# Designing a minibinder for ImpM

A methionine in a target strand sits at the centre of this site, where the starting binder lays a strand of its own alongside. The target is ImpM, a type VI secretion system protein from Variovorax. All structures and binding outcomes here are computed, not measured.

Target sequence: MHEQTSSLFSGAAPGWLGRLPGMGDFSHRRLPQSFREAWGRWLRAGMARMQQSHPHWPDHYLEAPRWCFVLGNDVVDAQGWVGVIVPSVDEMGRHFPFTLATELGSAESELRGDALARLRHWWVLASRAAREGTREHLDAVRFEVLLHQLFAAGGTEADDSGATLALPVVGQSLWLTDPTAEHGLGMAGQELPQDDQFDALFGCAAGAEAPGPKER

Starting binder: MEEIEEVESEEELLELLKELAGEANFLPPPRNVRAFIGWYKKSPFLIYIRRTKSGKIRVKAKRKR

Structure prediction before any mutation:
Amino acid sequence: MHEQTSSLFSGAAPGWLGRLPGMGDFSHRRLPQSFREAWGRWLRAGMARMQQSHPHWPDHYLEAPRWCFVLGNDVVDAQGWVGVIVPSVDEMGRHFPFTLATELGSAESELRGDALARLRHWWVLASRAAREGTREHLDAVRFEVLLHQLFAAGGTEADDSGATLALPVVGQSLWLTDPTAEHGLGMAGQELPQDDQFDALFGCAAGAEAPGPKER
Amino acid sequence: MEEIEEVESEEELLELLKELAGEANFLPPPRNVRAFIGWYKKSPFLIYIRRTKSGKIRVKAKRKR
Repeated sequence: MHEQTSSLFSGAAPGWLGRLPGMGDFSHRRLPQSFREAWGRWLRAGMARMQQSHPHWPDHYLEAPRWCFVLGNDVVDAQGWVGVIVPSVDEMGRHFPFTLATELGSAESELRGDALARLRHWWVLASRAAREGTREHLDAVRFEVLLHQLFAAGGTEADDSGATLALPVVGQSLWLTDPTAEHGLGMAGQELPQDDQFDALFGCAAGAEAPGPKER
Repeated sequence: MEEIEEVESEEELLELLKELAGEANFLPPPRNVRAFIGWYKKSPFLIYIRRTKSGKIRVKAKRKR
């Protein structure tokens, strides 16, 4: 079995969890129980509270952007994590977000150069997979084929700017709507977003003027 | 209560955030992200940061519920 020992994170197909329009039920692959339990608990509680607090939540939820994230150690389990999360629904109309994630192999306080380019590229590929899975109504089997094809292509970063990105440390999380971290919305703080911050992930923000994709 | 301040540099932003977040190891917003929300364990505030096209930075602190 061949793995790159110096990679920030694996280049293999990520794990995933949640519901897609082409899936008949909640599904998951390649995520440890520690992640699945903490993540699932967080999403179920947050979704329930958001739905009770926002009577028109369905109008906002399905229009919410895809979020890219980085989790420091001890947010969901002992490991750091990189991923994307999108609002989603299964073929029975049951709403639950869809997540792709992979373990963060080592945590630097700041990424630059090739490491940052690899993170941005991973976010682009994972985002493309999530978008395709929802748009094409892929079931789990077909989604796995797509995922392995995307991540096997051996994405090489084309270039690198002088950009840097500060990463969360132990107990912190970072959330961005733009995989390049150059536009859009961001959020960060201790642990996973709760209450109003959770609602902001899914389009139900109460307190801030988020510019979103529409500037002005 | 809600407080609004405007700063003109990343250095001034970081000093203000250090005070509002109440902790030294906060994660600052990426320089190019135009709207950002921070929540910090030791702070009574949600901290909203917006960078304008002119380069000014607005910071709003709103008490957590």

The binder has 65 residues, so every three-digit position belongs to the target, including that methionine, M187. Each mutant is built on and compared with the template, the best design so far.

## P30S/R34S/L46R

Does binding get worse or better with P30S/R34S/L46R?

Prediction: Worse, most likely.

In the template, loop residue P30 rests on target L165, R34 grazes G184, and L46 in the third strand meets Q197. The mutant cannot be placed reliably on the target. Losing proline's rigid, nonpolar ring may matter, but the three effects cannot be separated.

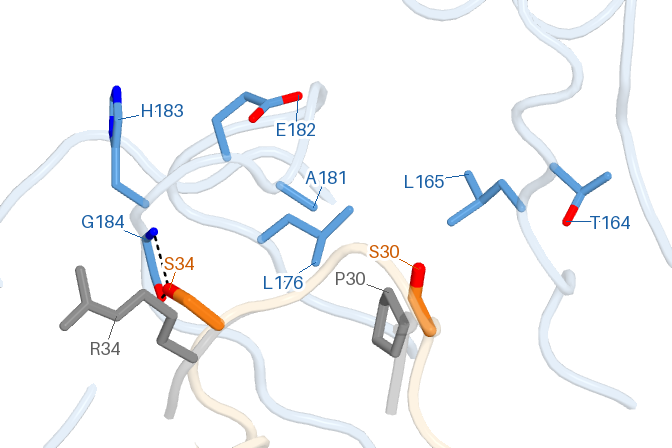
R34S and P30S near target L165, E182 and G184, with old side chains gray, new ones orange and target residues blue. Here and below, any dashes link polar atoms that lie close in one sampled model; the text goes by what most predictions agree on, which may be fewer bonds.

## N25I/L27Y/L46Y

What's the likely effect of N25I/L27Y/L46Y?

Prediction: Likely a loss in binding.

Binder N25 makes a backbone hydrogen bond to Q172, its loop neighbour L27 nestles among A166, L167, P168, L174 and A188, and L46 meets Q197. The mutant's arrangement is uncertain. Tyrosine may be too bulky for the nonpolar patch around L27, though either other mutation could contribute.

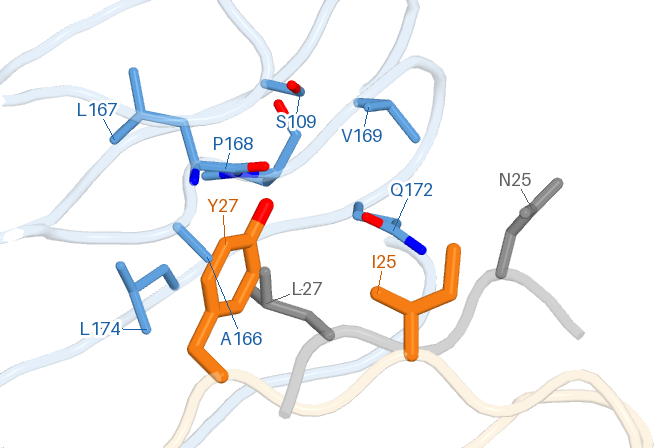
L27Y and N25I overlaid on the template, near target A166, L167, Q172 and L174.

## F26K/R34D

Is the effect of F26K/R34D on affinity positive, negative, or null?

Prediction: Negative.

Both loop residues only brush the target, F26 at Q172 and R34 at G184, and the mutant yields no dependable complex. Such light contacts do not explain the loss. The altered charges might disturb the binder's own loop.

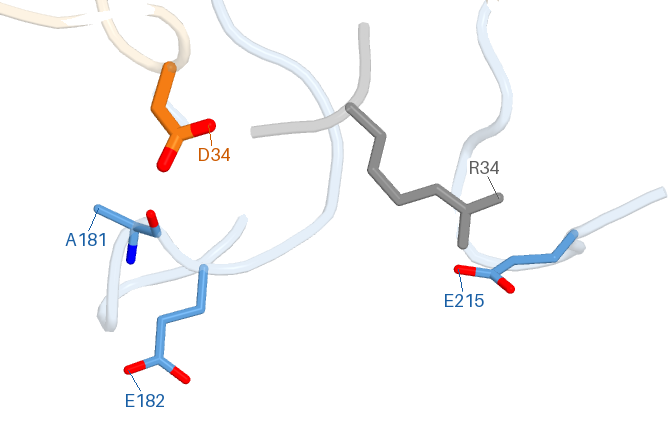
R34D overlaid on the template, near target A181, E182 and E215.

## E23M/W39L

Does E23M/W39L reduce the binder's affinity for the target?

Prediction: Yes, affinity seems to decrease.

W39, in the binder's second strand, spreads across M187, A188, G189, L192, P193 and Q197, and hydrogen-bonds to the backbone of A188 and Q190. Loop residue E23 hardly reaches Q190. The new contacts are unresolved, but leucine probably cannot cover what tryptophan does. Neither mutation is tested alone.

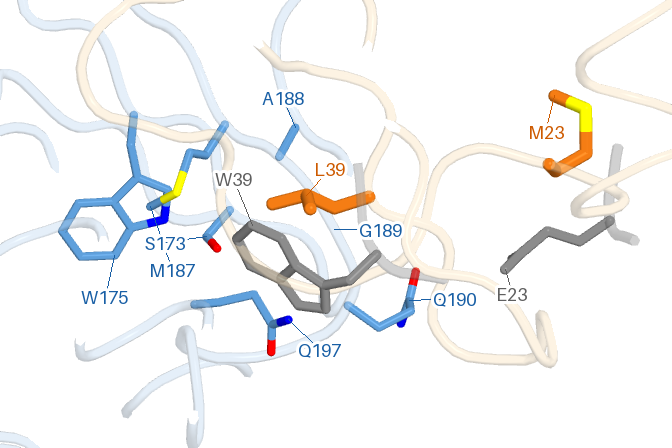
W39L and E23M overlaid on the template, near target M187, A188, Q190 and Q197.

## A35V

Would A35V strengthen how the binder grips the target?

Prediction: No, it is expected to weaken the grip.

A35, in the second strand, pairs its backbone with target G186. With valine, no clear binding position emerges. Branching so close to the backbone may crowd this pairing.

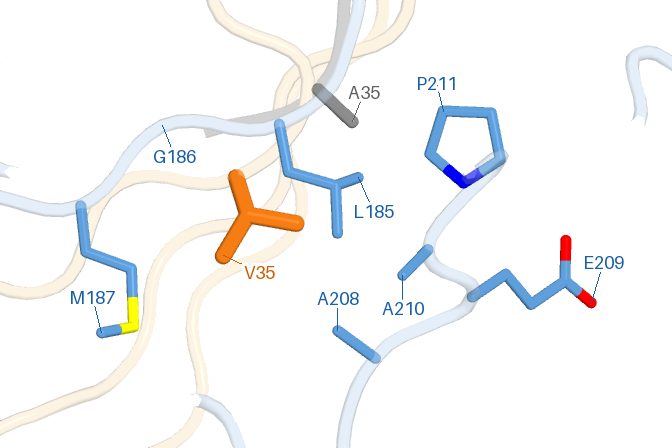
A35V overlaid on the template, near target L185, G186 and M187.

## F36N

Does binding get worse or better with F36N?

Prediction: Worse, most likely.

The ring of F36, also in the second strand, lies over G186, M187 and A188. The mutant has no trustworthy placement. Small, polar asparagine presumably cannot replace that broad nonpolar cover, and it is also less suited to strands.

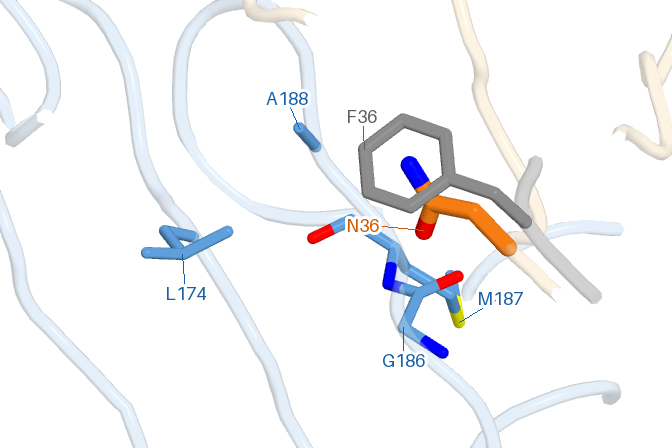
F36N beside target L174, G186, M187 and A188.

## R65G

What's the likely effect of R65G?

Prediction: Likely a loss in binding.

The binder's last residue, R65, forms a salt bridge with target D196. Glycine has no side chain to supply that positive charge, a plausible cause, although how the mutant sits is unclear. The starting design remains the template.

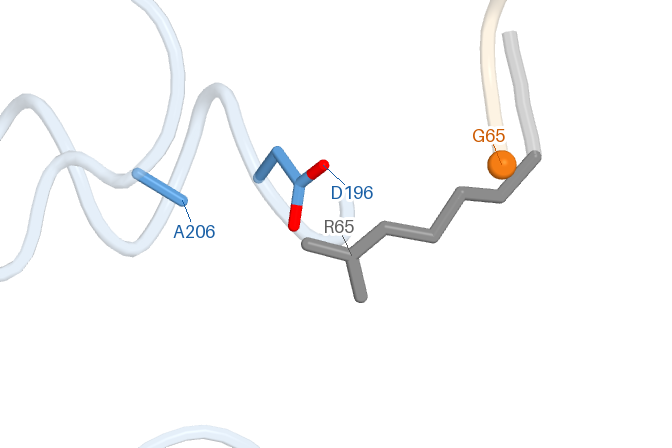
R65G overlaid on the template, near target D196 and A206.

## A35H/I37M

Is the effect of A35H/I37M on affinity positive, negative, or null?

Prediction: Positive, and large.

Both strand positions keep their backbone hydrogen bonds, 35 with G186 and 37 with G186 and A188. H35 adds packing against L185, while M37 keeps isoleucine's contact with M187 and also reaches Q197. The longer side chains seem to widen the interface, though either could be responsible. This mutant becomes the template.

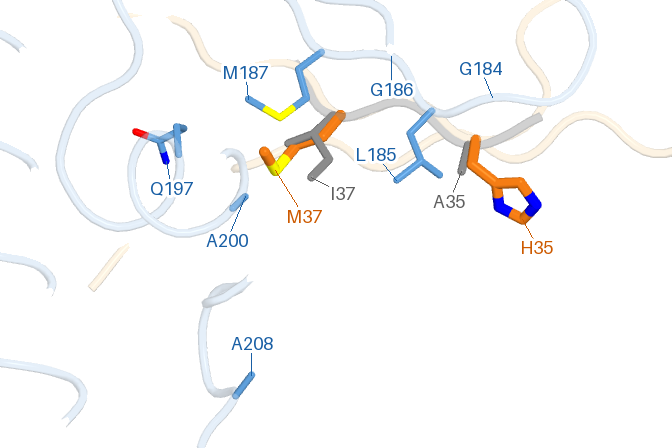
I37M and A35H beside target L185, G186, M187 and Q197.

## M37I/K60R

Does M37I/K60R reduce the binder's affinity?

Prediction: Yes, affinity seems to fall sharply.

I37 retains the strand pairing and the M187 contact but gives up Q197. In the fourth strand, K60 has no steady partner, whereas R60 forms a salt bridge with E209, as does binder K62. The lost packing may outweigh these new charge pairs. Neither mutation is kept.

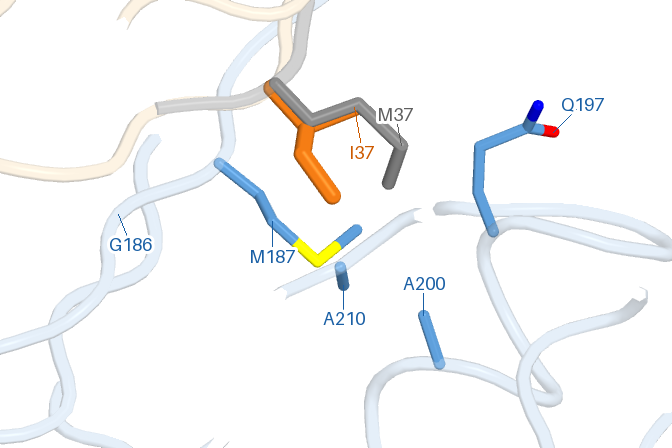
M37I beside target G186, M187 and Q197.

## L46I

Would L46I strengthen the binder's grip?

Prediction: No, modelled binding stays roughly where it was.

L46 leans on target Q197, while isoleucine only skims it. That packing appears dispensable here, perhaps because M37 also reaches Q197. The template keeps leucine.

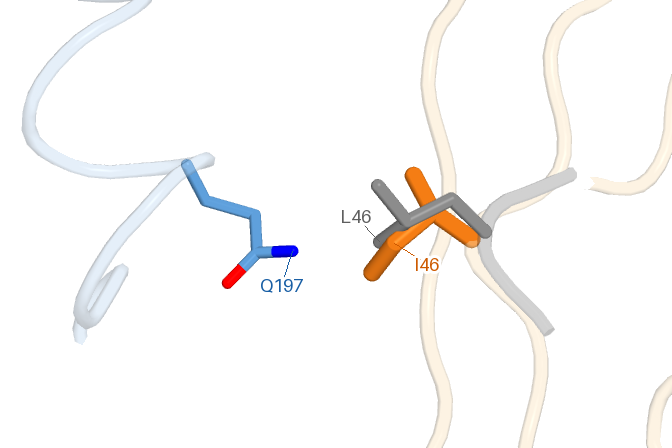
L46I beside target Q197.

## A24G/M37I/K60R

Does binding get worse or better with A24G/M37I/K60R?

Prediction: Better, most likely.

I37 again lacks methionine's contact with Q197, and positions 24 and 60 have no steady target partner before or after. Elsewhere, binder Y40 gains packing against A188, while L27 loses P168 and L46 eases away from Q197.

Only A24G separates this mutant from the much poorer M37I/K60R, so glycine makes the difference in this setting. Its flexibility may let the loop, and hence the interface, settle differently. All three mutations enter the template.

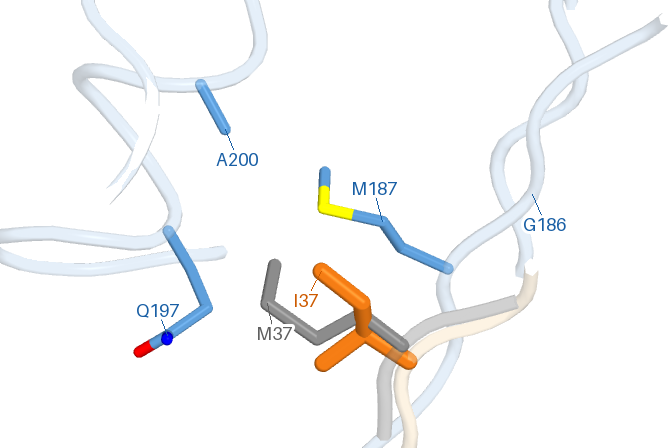
M37I beside target G186, M187, Q197 and A200.

## L46I on the A24G/A35H/K60R template

What's the likely effect of L46I now?

Prediction: Likely a gain in binding.

Leucine and isoleucine both merely graze Q197, so the contacts do not explain it. Isoleucine's preference for strands might help, but only in some settings, since the same mutation is neutral on the earlier template. I46 is carried forward.

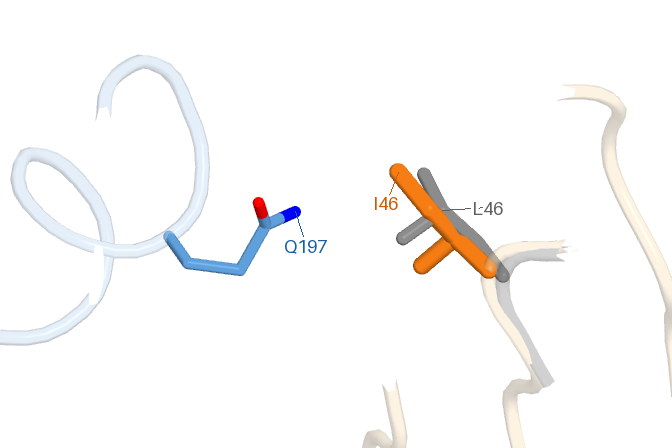
L46I next to target Q197.

## F36Y

Is the effect of F36Y on affinity positive, negative, or null?

Prediction: Negative.

F36 now touches L174, G186, M187 and A188. Tyrosine keeps G186 and A188 but loses the two large nonpolar partners. Together with F36N, this suggests that polar groups fit poorly here, even when the ring is preserved. F36 stays.

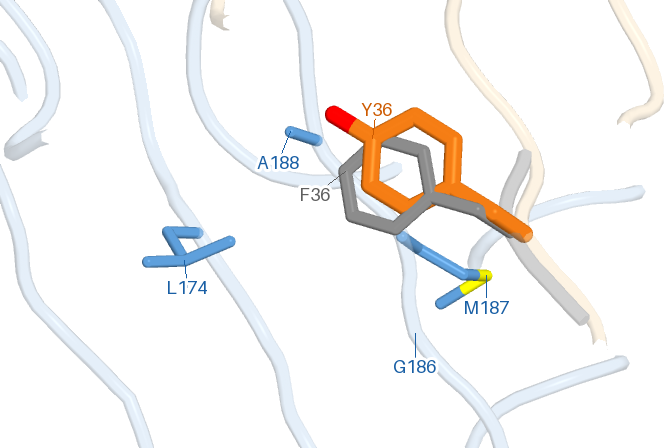
F36Y beside target L174, G186, M187 and A188.

## N25D/L27I/H35I

Does N25D/L27I/H35I reduce the binder's affinity?

Prediction: Yes, affinity seems to decrease.

D25 preserves the backbone bond to Q172, and I35 still meets L185 and pairs with G186. I27 keeps A166 and A188 but trades L167 and L174 for P168 and Q172. That shift could cost nonpolar packing. The new charge at 25 or valine-like branching at 35 could also contribute. The template is unchanged.

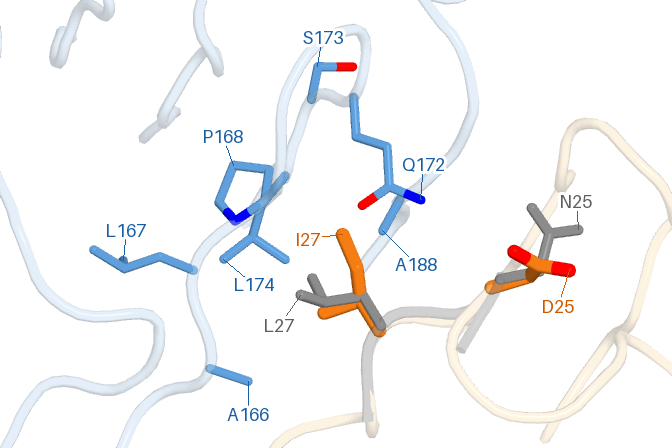
L27I and N25D beside target L167, P168, Q172 and L174.

## P30L/R34P/I46Q

Would P30L/R34P/I46Q strengthen the binder's grip?

Prediction: No, it is expected to weaken the grip greatly.

P30 sits against L165, while R34 and I46 lightly touch G184 and Q197 respectively. No reliable complex emerges for the mutant, which is set aside. Removing one proline and adding another may reshape the loop leading into the pairing strand, and glutamine may support the third strand less well.

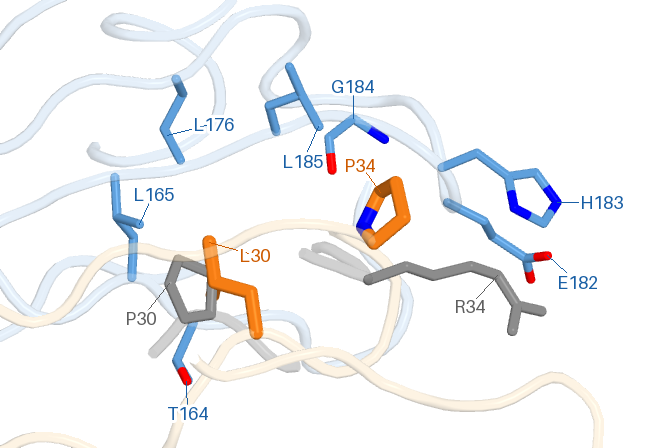
R34P and P30L overlaid on the template, near target L165, E182 and G184.

## N25H/R58K

Does binding get worse or better with N25H/R58K?

Prediction: Most likely neither.

H25 keeps the bond to Q172, as suits a contact made through the backbone. Position 58, in the fourth strand, stays positively charged and has no lasting target contact either way. The template retains N25 and R58.

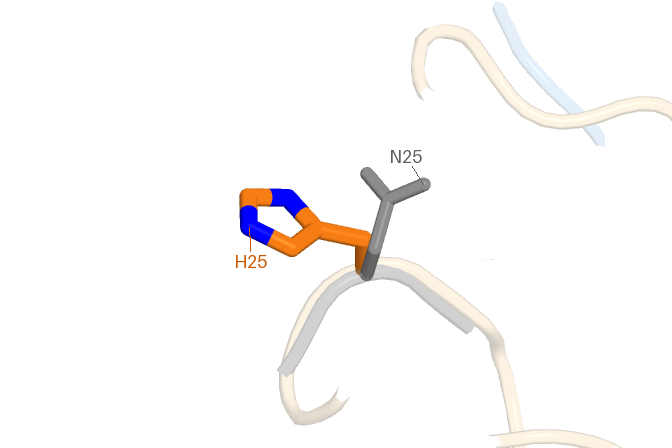
N25H, with no target residue close enough to be drawn.

## N25S/F26Y/H35E

What's the likely effect of N25S/F26Y/H35E?

Prediction: Likely a large loss in binding.

In the template, N25 bonds to Q172, F26 has no steady partner, and H35 lies against L185 while pairing with G186. The mutant's contacts cannot be established, and it is not kept. Charged glutamate may suit nonpolar L185 poorly, but the loop mutations could share the blame.

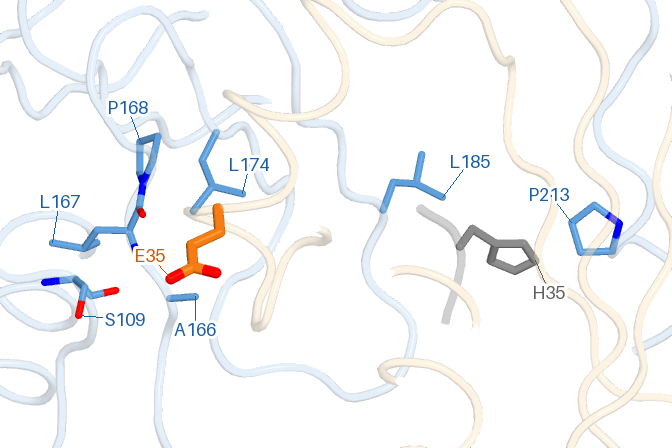
H35E overlaid on the template, with target residues including L174 and L185.

## What this target wants from a binder

The best design overall carries A24G/A35H/L46I/K60R and is predicted to bind far better than the start.

Final binder: MEEIEEVESEEELLELLKELAGEGNFLPPPRNVRHFIGWYKKSPFIIYIRRTKSGKIRVRAKRKR

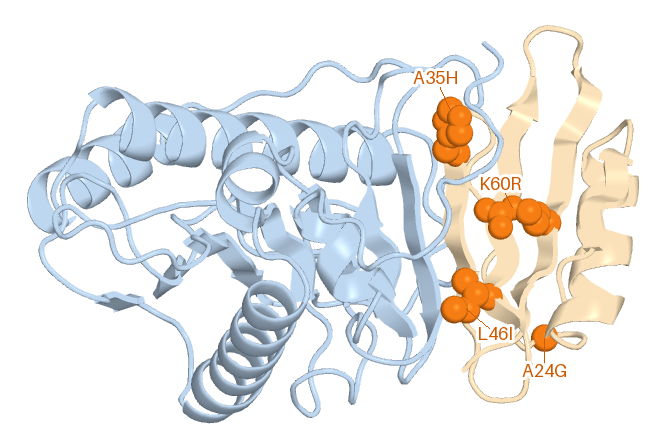
The whole final complex, with the target pale blue, the binder pale orange and side chains that differ from the start as orange spheres.

The predictions favor a binder strand whose positions 35, 37 and 39 pair with the backbone of target G186, A188 and Q190. They favor histidine at 35 against L185, phenylalanine at 36 over L174 and M187, and a broad tryptophan at 39. Position 37 covers M187 with methionine or isoleucine, the latter doing well alongside glycine at 24.

Around that strand, the preferred design keeps L27 on the nonpolar patch by L167 and L174, P30 against L165, and a positive R65 for D196. Isoleucine at 46 helps depending on the template, and histidine at 25 is tolerated together with lysine at 58.

The single mutations argue against valine at 35, polar groups at 36 and removing the arginine at 65. Less certainly, because they come with other mutations, the predictions also disfavor shrinking W39, replacing L27, placing an acid at 34 or 35, and moving the loop's proline from 30 to 34.